# Nanobody replacements against an Acidihalobacter HMA domain-containing protein

The target was an HMA domain-containing protein from Acidihalobacter.

Target sequence: MQSFELQIGSMHCNGCALRLEQMLKRVSGVSAVKVSYQDGQARLIIDPDATSPEKLVALVTDAGFTAKTTLEGRRHDEHRT

Starting nanobody, numbered sequentially along the chain: QVQLQESGGGLVQAGGSLRLSCAASGSTDNIAWTDWDRQAPGKQRELVATINDYGRTNYADSVKGRFTISRDNAKNTVYLQMNSLKPEDTAVYYCNADVLEPRGELEDYWGQGTQVTVSS

Computed backbone of the complex, before any changes:
């Protein structure tokens, strides 16, 4: 499992954060999620074999929010993804 | 299930340095993020620095280049090295952990805070 954090824009209330949290909880490969309206962030625990940061950013933007990954320390995985 | 204890706060002159420690005990294998937050009197709590379980770090713009968060896995301790301190850095500093619980939820745990006072 891999921890993954997004900066989320266009959340205008805590209800937006709760809806985004429920949406992300249903995505295959997401095992935990916490969305904070105050911090403008989403923190997720993901299975990197089932989903990816890029797919999650796309889902968030398709839902009408802006998203920017803060994950990009250097990770060295094998080539098979 | 996780207890956090901060230490290393104190009084220091502007331009000085302090190193804060956040020692974790309990079910520490499930800590996914450890954060340092601060709160000055009359102000909102501010996220200062974060480190995740892969070692990825982020910082508030106000501390970039001056503060460094790091982790010693053998001691279950996260540090905040604070250099070039300014009076504006005066606050209570809190350690906070987001922990993956067995039910698949992220739960946050907080330390009691340590005071940092920077005099001119």
């Amino acid at each position: 499992m891999q921890s993954f954090e997004l900066q989320i824009g266009s959340m205008h209330c805590n209800g937006c954060a709760l809806r985004l949290e429920q949406m992300l909880k249903r995505v295959s490969g997401v095992s935990a999620v916490k969305v904070s309206y105050q911090d403008g962030q989403a923190r997720l625990i993901i299975d990197p074999d089932a989903t990816s940061p890029e797919k999650l950013v796309a889902l968030v933007t398709d839902a009408g929010f802006t998203a920017k990954t803060t994950l990009e320390g250097r990770r060295h995985d094998e080539h098979r993804t | 299930q996780v207890q956090l204890q901060e230490s290393g706060g104190g009084l220091v002159q502007a331009g000085g340095s302090l190193r804060l420690s956040c020692a974790a005990s309990g079910s520490t294998d499930n800590i996914a993020w450890t954060d340092w937050d601060r709160q000055a009197p009359g102000k909102q709590r501010e996220l200062v620095a974060t480190i995740n379980d892969y070692g990825r770090t982020n910082y508030a713009d106000s501390v970039k280049g001056r503060f460094t968060i790091s982790r010693d896995n053998a001691k279950n301790t996260v540090y905040l090295q604070m250099n070039s301190l300014k009076p504006e850095d005066t606050a209570v500093y809190y350690c906070n952990a987001d922990v993956l619980e067995p039910r698949g939820e992220l739960e946050d745990y907080w330390g009691q805070g340590t005071q940092v006072t920077v005099s001119s």

All structures and binding outcomes described here came from computation, and none was measured in an experiment.

## CDR2 and the target's Leu71 loop

The first design changed the nanobody's arginine 56 to alanine, removing a long CDR2 side chain that lay against the target's Leu71 and Glu72. The replacement was predicted to improve binding, and this became the working design. Ala56 only grazed those residues, while the binder's Tyr54 settled against target Gly73 and its Trp33 and Asn52 lost hydrogen bonds to target Glu5 and Ser3. The contacts did not clearly explain the gain, though a smaller side chain may have left the target loop more room.

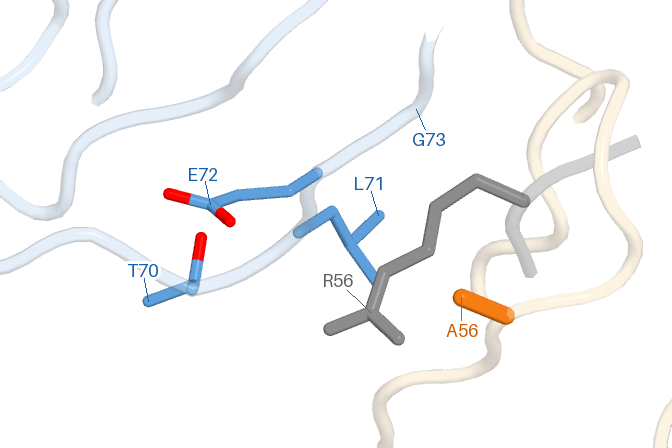
Arginine 56 to alanine beside target Thr70 to Gly73, with the old side chain gray, the new one orange and target residues blue. In every panel, a dashed line is a polar contact in that particular model; the discussion ignores those that don't recur across predictions.

## The CDRs along the target's strands

Two replacements came together next: threonine 50 to glutamine and leucine 106 to glutamate. The binder's Thr50 had hydrogen-bonded to target Arg43, and its Leu106 had rested on target Ala32, Val33, Lys34 and Arg43. The pair ranked far worse and was dropped. No reliable binding arrangement emerged. Glutamine may have been too long for the hydrogen bond, or glutamate too polar for a surface that leucine had covered, but the effects could not be separated.

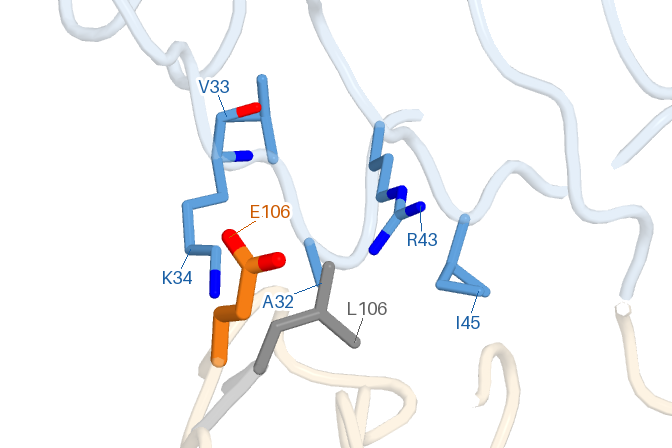
Leucine 106 to glutamate, overlaid on the earlier pose, with target Ala32, Val33, Lys34, Arg43 and Ile45.

In CDR1, tryptophan 33 to threonine replaced a ring that spanned the target's Ser3, Phe4, Arg43 and Ile45. A large predicted loss followed, so the tryptophan stayed. The complex could no longer be modelled with confidence, probably because threonine was too small to cover this stretch of strands.

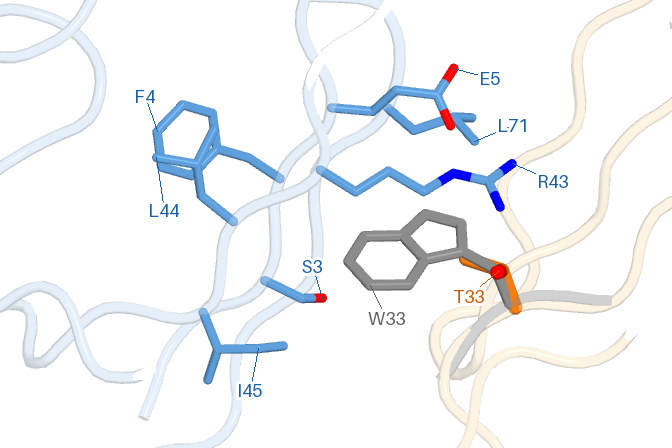
Tryptophan 33 to threonine, overlaid on the earlier pose, near target Ser3, Phe4, Arg43 and Ile45.

Glutamate 105 to aspartate shortened a CDR3 residue that had no lasting contact with the target. Predicted binding was essentially unchanged, and the replacement was not kept. Asp105 did form a salt bridge with target Lys25, but such a pair at the edge of an interface may barely repay the cost of shedding water.

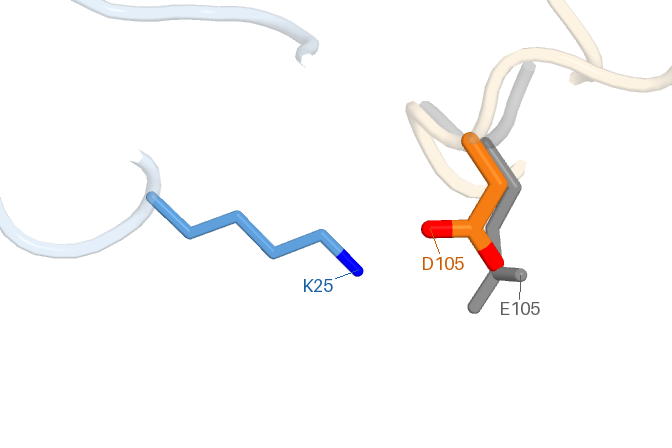
Glutamate 105 to aspartate beside target Lys25, with the old binder overlaid on the new pose.

Another design combined tryptophan 33 to phenylalanine with tyrosine 54 to isoleucine. The binder's Trp33 sat on target Ser3, Phe4, Arg43 and Ile45, and its Tyr54 lay along target Gly73, Arg74 and Arg75. This ranked far better and became the working design. Phe33 kept Ser3, Phe4 and Arg43 and traded Ile45 for Glu5 and Leu71. Ile54 still touched Gly73 and Arg74, while the binder's Leu106 left target Ala32. The smaller ring plausibly fitted better between the target's strands and Leu71, although either replacement could have supplied the gain.

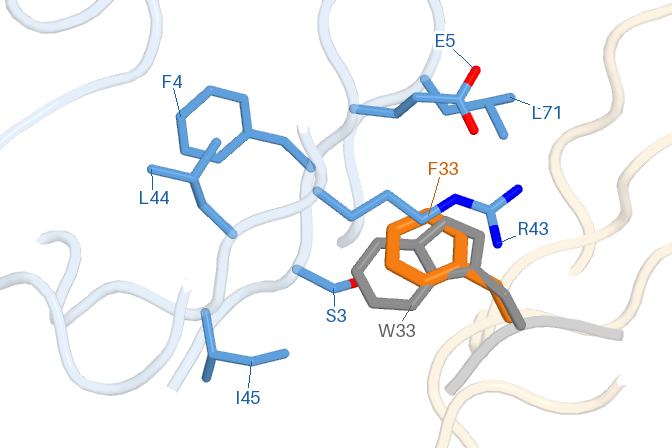
Tryptophan 33 to phenylalanine among target Ser3, Phe4, Glu5, Arg43, Ile45 and Leu71.

Glutamate 101 to leucine removed a charge from a CDR3 position with no consistent target partner. The design ranked about level and was set aside. Leu101 found no partner either, which probably explained the indifference. A new backbone hydrogen bond between binder Gly104 and target Ala32 brought no evident benefit.

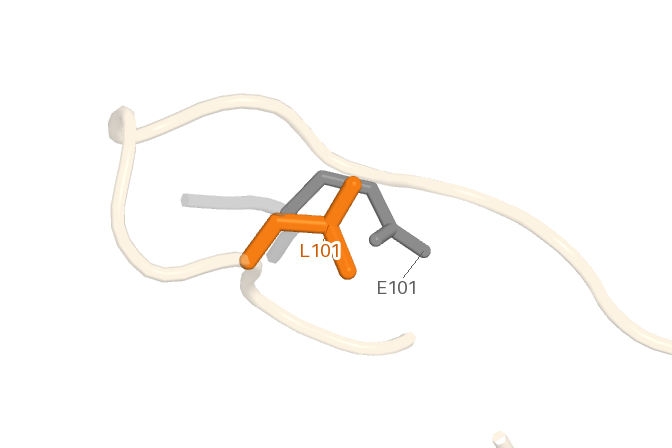
Glutamate 101 to leucine, with no target residue near enough to be drawn.

Phenylalanine 33 to histidine changed the binder ring that touched target Ser3, Phe4, Glu5, Arg43 and Leu71. It was expected to hurt badly, and Phe33 was retained. The prediction gave no dependable pose. Histidine is flat and aromatic but smaller and more polar, so the site seemed to need a sizeable hydrophobic face.

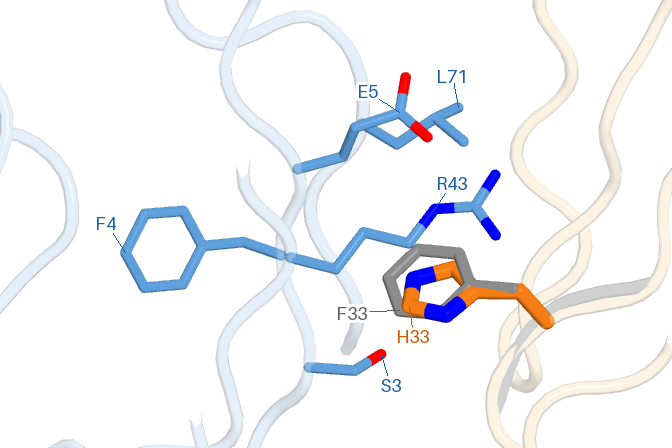
Phenylalanine 33 to histidine, overlaid on the earlier pose, with target Ser3, Phe4, Glu5, Arg43 and Leu71.

## Around the target's Leu71, Lys34 and Arg43

Asparagine 58 to tyrosine enlarged a CDR2 residue that leaned on target Leu71. The result was a large predicted loss, and the working design stood. With no trustworthy pose to inspect, the reason was uncertain, but the ring may have been too bulky for the space beside Leu71.

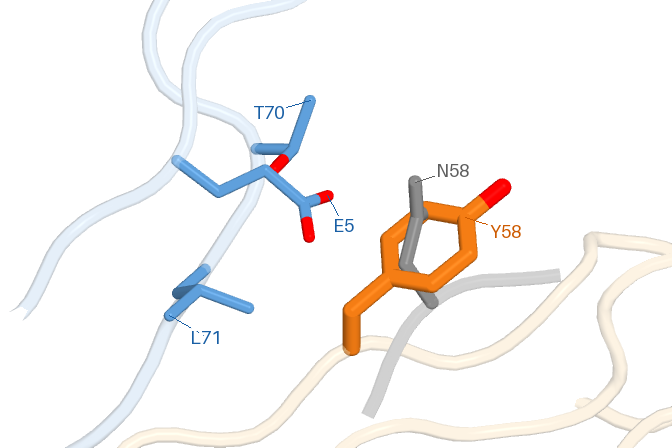
Asparagine 58 to tyrosine near target Glu5, Thr70 and Leu71.

At the base of CDR3, asparagine 96 to histidine altered a residue that made no regular contact with the target. This was predicted to improve binding and was carried forward. His96 just reached the target's Lys34 and Arg43. Contacts so light were a thin explanation, and the ring may also have supported neighbouring binder side chains facing those basic residues.

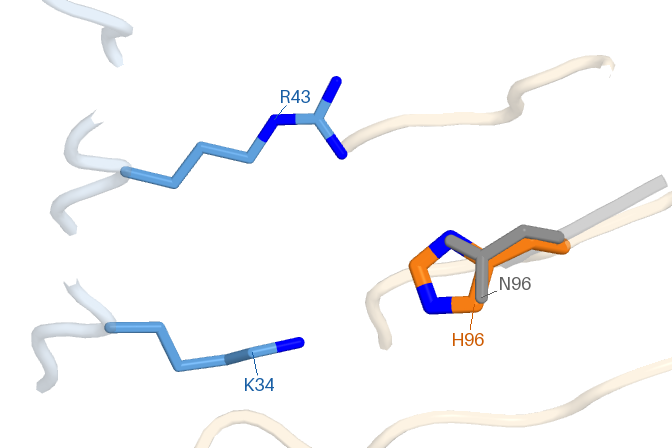
Asparagine 96 to histidine beside target Lys34 and Arg43.

Asparagine 52 to arginine replaced a CDR2 side chain that was hydrogen-bonded to the backbone of target Glu72. The design ranked much worse and was discarded. Arg52 bonded instead to the side chain and backbone of target Ser3, and the binder's Phe33 and Thr50 both lost contact with target Leu71. The long side chain probably disturbed that packing, at a cost the new hydrogen bonds did not cover.

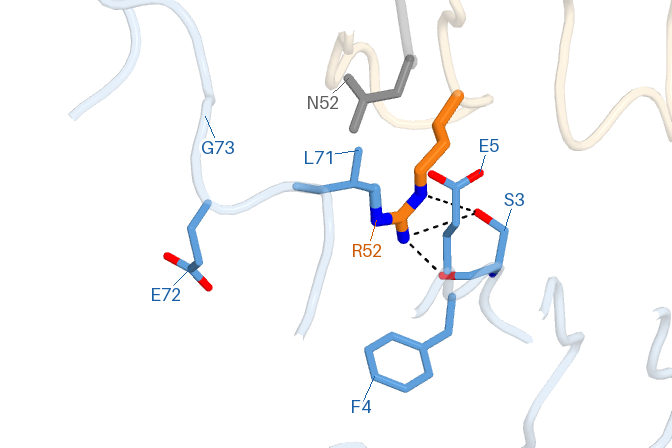
Arginine in place of asparagine 52, with target Ser3, Phe4, Glu5, Leu71 and Glu72.

Threonine 57 to leucine changed a binder residue that only brushed target Leu71. The replacement was predicted to impair binding, so threonine remained. Leu57 made a backbone-to-backbone hydrogen bond with target Glu72, a bond that does not require a leucine side chain. The contacts left the loss unexplained, though β-branched threonine generally suits an extended backbone better.

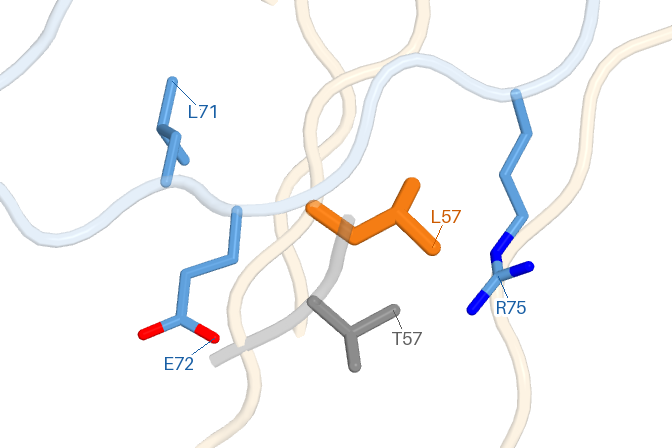
Threonine 57 to leucine near target Leu71, Glu72 and Arg75.

Aspartate 35 to arginine reversed the charge of a CDR1 residue that formed a salt bridge with target Arg43. It was expected to hurt severely and was not adopted. No convincing complex was found. The likely cause was that a bulky positive side chain now faced Arg43 where an attracting one had been.

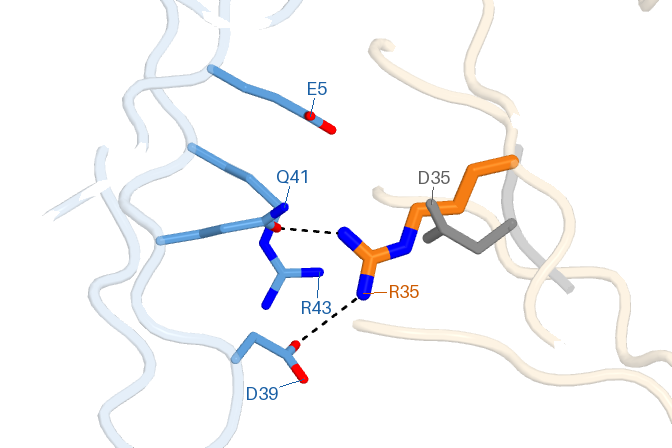
Aspartate 35 to arginine among target Glu5, Asp39, Gln41 and Arg43.

## The CDR2 tip and CDR1

Isoleucine 54 to aspartate put a charge where the binder had pressed against target Gly73 and Arg74. This gave a predicted gain and became the working design. Asp54 made only faint contact with target Arg74, Arg75 and His76, and no salt bridge appeared. General attraction to this arginine-rich loop could have accounted for the gain, as could the ease of keeping aspartate in water.

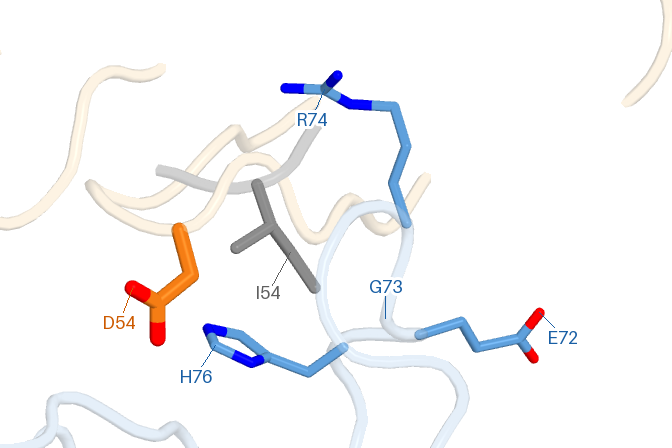
Isoleucine 54 to aspartate beside target Glu72, Gly73, Arg74 and His76.

Phenylalanine 33 to tryptophan was then paired with alanine 56 to asparagine. The binder's Phe33 had covered target Ser3, Phe4, Arg43 and Leu71, and its Ala56 had nestled against Leu71 and Glu72. The combination ranked far worse and was abandoned. Trp33 exchanged Leu71 for Ile45 and hydrogen-bonded to target Glu5, while Asn56 bonded to the Glu72 backbone. Elsewhere, the binder's Asn52, Thr57 and Asn58 lost their respective links to target Ser3, Glu72 and Thr70, and its Asp37 approached the like-charged target Asp39. The larger residues seemed to shift CDR2, with neither singly to blame.

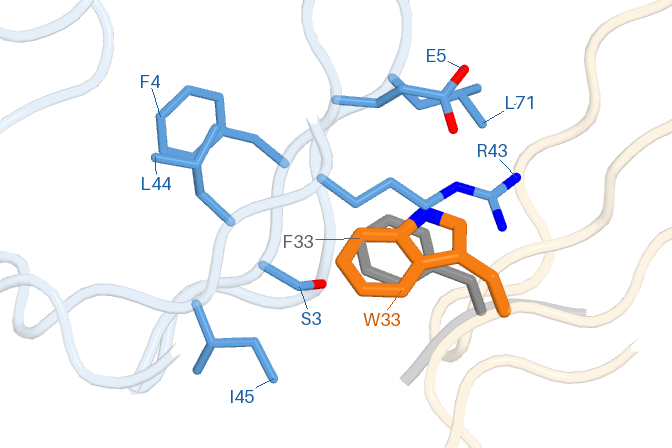
Phenylalanine 33 to tryptophan with target Ser3, Phe4, Glu5, Arg43, Ile45 and Leu71.

## Binder residues facing Lys34 and Arg43

Histidine 96 to asparagine restored the binder's starting residue in place of a ring that lightly touched target Arg43. The design ranked worse, and His96 was kept. Asn96 had no persistent target contact, and the salt bridge between binder Asp108 and target Lys34 disappeared. This suggested that histidine helped partly by positioning Asp108.

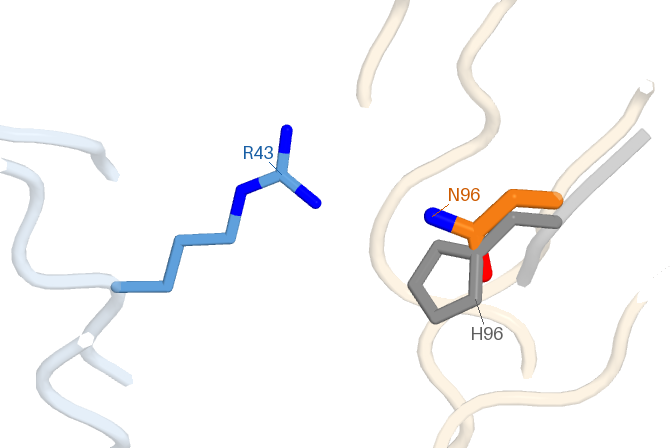
Histidine 96 to asparagine beside target Arg43.

Threonine 50 to aspartate changed a binder residue that both hydrogen-bonded to target Arg43 and touched target Leu71. Binding was predicted to suffer greatly, so Thr50 stayed. The model could not place the binder reliably. Although an acid might seem a natural partner for arginine, it probably fitted poorly beside hydrophobic Leu71, with target Glu5 also nearby.

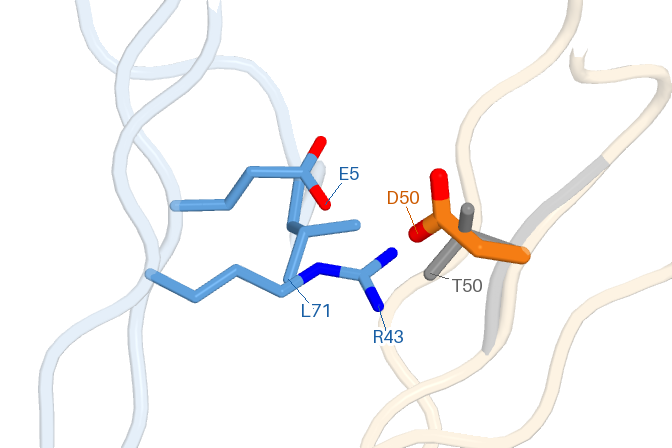
Threonine 50 to aspartate, overlaid on the earlier pose, with target Glu5, Arg43 and Leu71.

In CDR3, aspartate 98 to alanine came with leucine 100 to methionine. Asp98 had formed salt bridges with target Lys34 and Arg43, whereas Leu100 had merely skimmed target Ala32 and Ile45. The pair brought a large predicted loss and was rejected. It yielded no credible pose. Removing the salt bridges was the likelier cause, though neither replacement was tested alone.

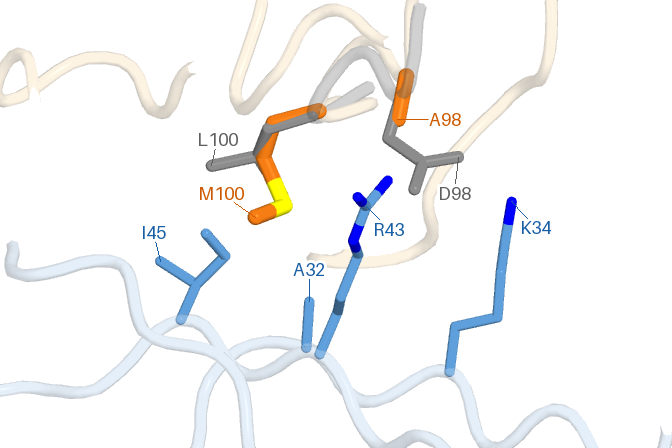
Aspartate 98 to alanine and leucine 100 to methionine, overlaid on the earlier pose, with target Ala32, Lys34, Arg43 and Ile45.

## The CDR2 turn and target Leu71

Glycine 55 to alanine and alanine 56 to serine were made together. The binder's Gly55 had grazed target Arg74, and its Ala56 had lain on target Leu71 and Glu72. This was expected to hurt considerably and was not carried forward. Ala55 had no stable contact, and Ser56 only brushed Leu71 and Arg74. The binder's Phe33, Thr50 and Asn58 all lost Leu71, and its Asp35 came close to the like-charged target Glu5. The turn may have needed glycine's backbone freedom, or the site may have disfavored serine's hydroxyl.

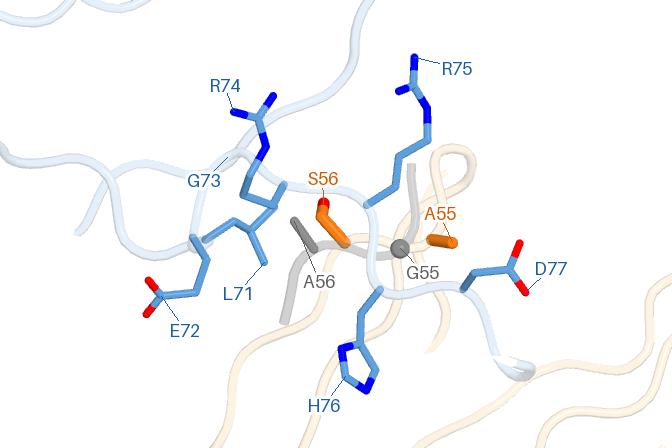
Glycine 55 to alanine and alanine 56 to serine along target Leu71 to Asp77.

Phenylalanine 33 to tryptophan was also combined with alanine 56 to isoleucine. As before, the binder's Phe33 had touched target Ser3, Phe4, Arg43 and Leu71, and its Ala56 had touched Leu71 and Glu72. The design ranked far worse, leaving the working design unchanged. Trp33 again moved from Leu71 to Ile45 and bonded to Glu5, while Ile56 kept only Leu71. The binder's Thr50 and Asn52 lost Leu71, and Asn52 also lost its bond to target Ser3. New contacts, including binder Leu100 on target Ile45, did not compensate. The repeated shift cast suspicion on tryptophan, but position 56 had grown both times too.

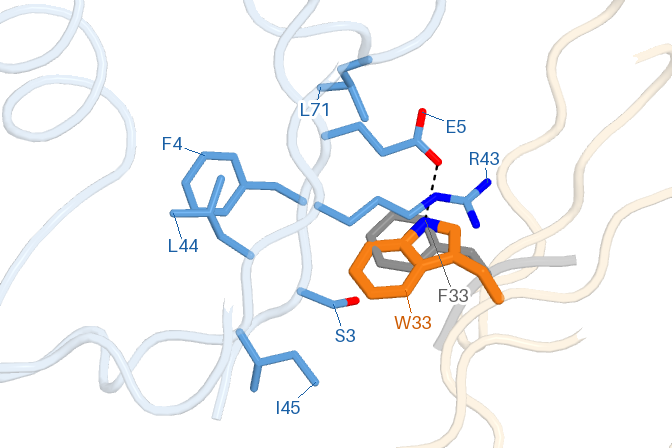
Phenylalanine 33 to tryptophan near target Ser3, Phe4, Glu5, Arg43, Ile45 and Leu71.

## What the target wanted from a binder

The best design overall carried tryptophan 33 to phenylalanine, tyrosine 54 to aspartate (by way of isoleucine), arginine 56 to alanine and asparagine 96 to histidine. It ranked far better than the start, with a confidently predicted interface.

Its sequence: QVQLQESGGGLVQAGGSLRLSCAASGSTDNIAFTDWDRQAPGKQRELVATINDDGATNYADSVKGRFTISRDNAKNTVYLQMNSLKPEDTAVYYCHADVLEPRGELEDYWGQGTQVTVSS

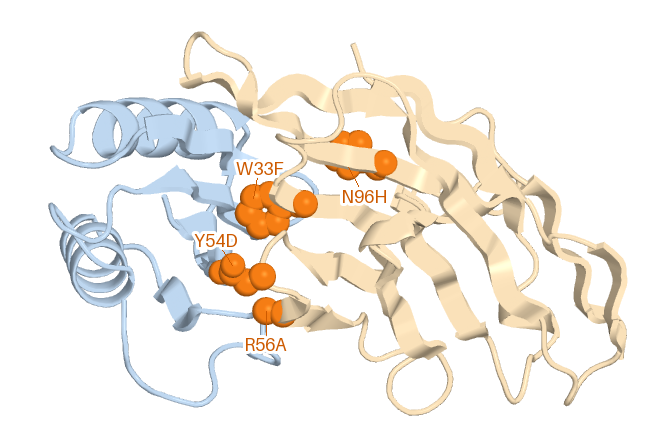
The whole final complex, with the target pale blue, the binder pale orange and side chains differing from the start as orange spheres.

The predictions favored a hydrophobic ring at binder position 33, with phenylalanine bridging target Ser3, Phe4, Arg43 and Leu71. Compact binder residues surrounded Leu71: Thr50, Asn52, Ala56 and Asn58. Hydrogen bonds tied binder Thr50 to target Arg43, Asn52 and Asp53 to target Ser3, and the Thr57 backbone to target Glu72.

The target's basic residues were best met by acids, with binder Asp35 facing Arg43, Asp108 facing Lys34 and Asp98 reaching both. His96 appeared to support that group, and Leu106 added packing against target Lys34, Arg43 and Ile45. Aspartate was also preferred at binder position 54, near target Arg74 and Arg75, while the replacements at 101 and 105 mattered little.

The predictions disfavored threonine or histidine at binder position 33, a positive charge at 35, an acid at 50, leucine at 57 and bulky side chains at 52, 56 or 58. New hydrogen bonds did not rescue the designs that loosened the binder's packing around target Leu71.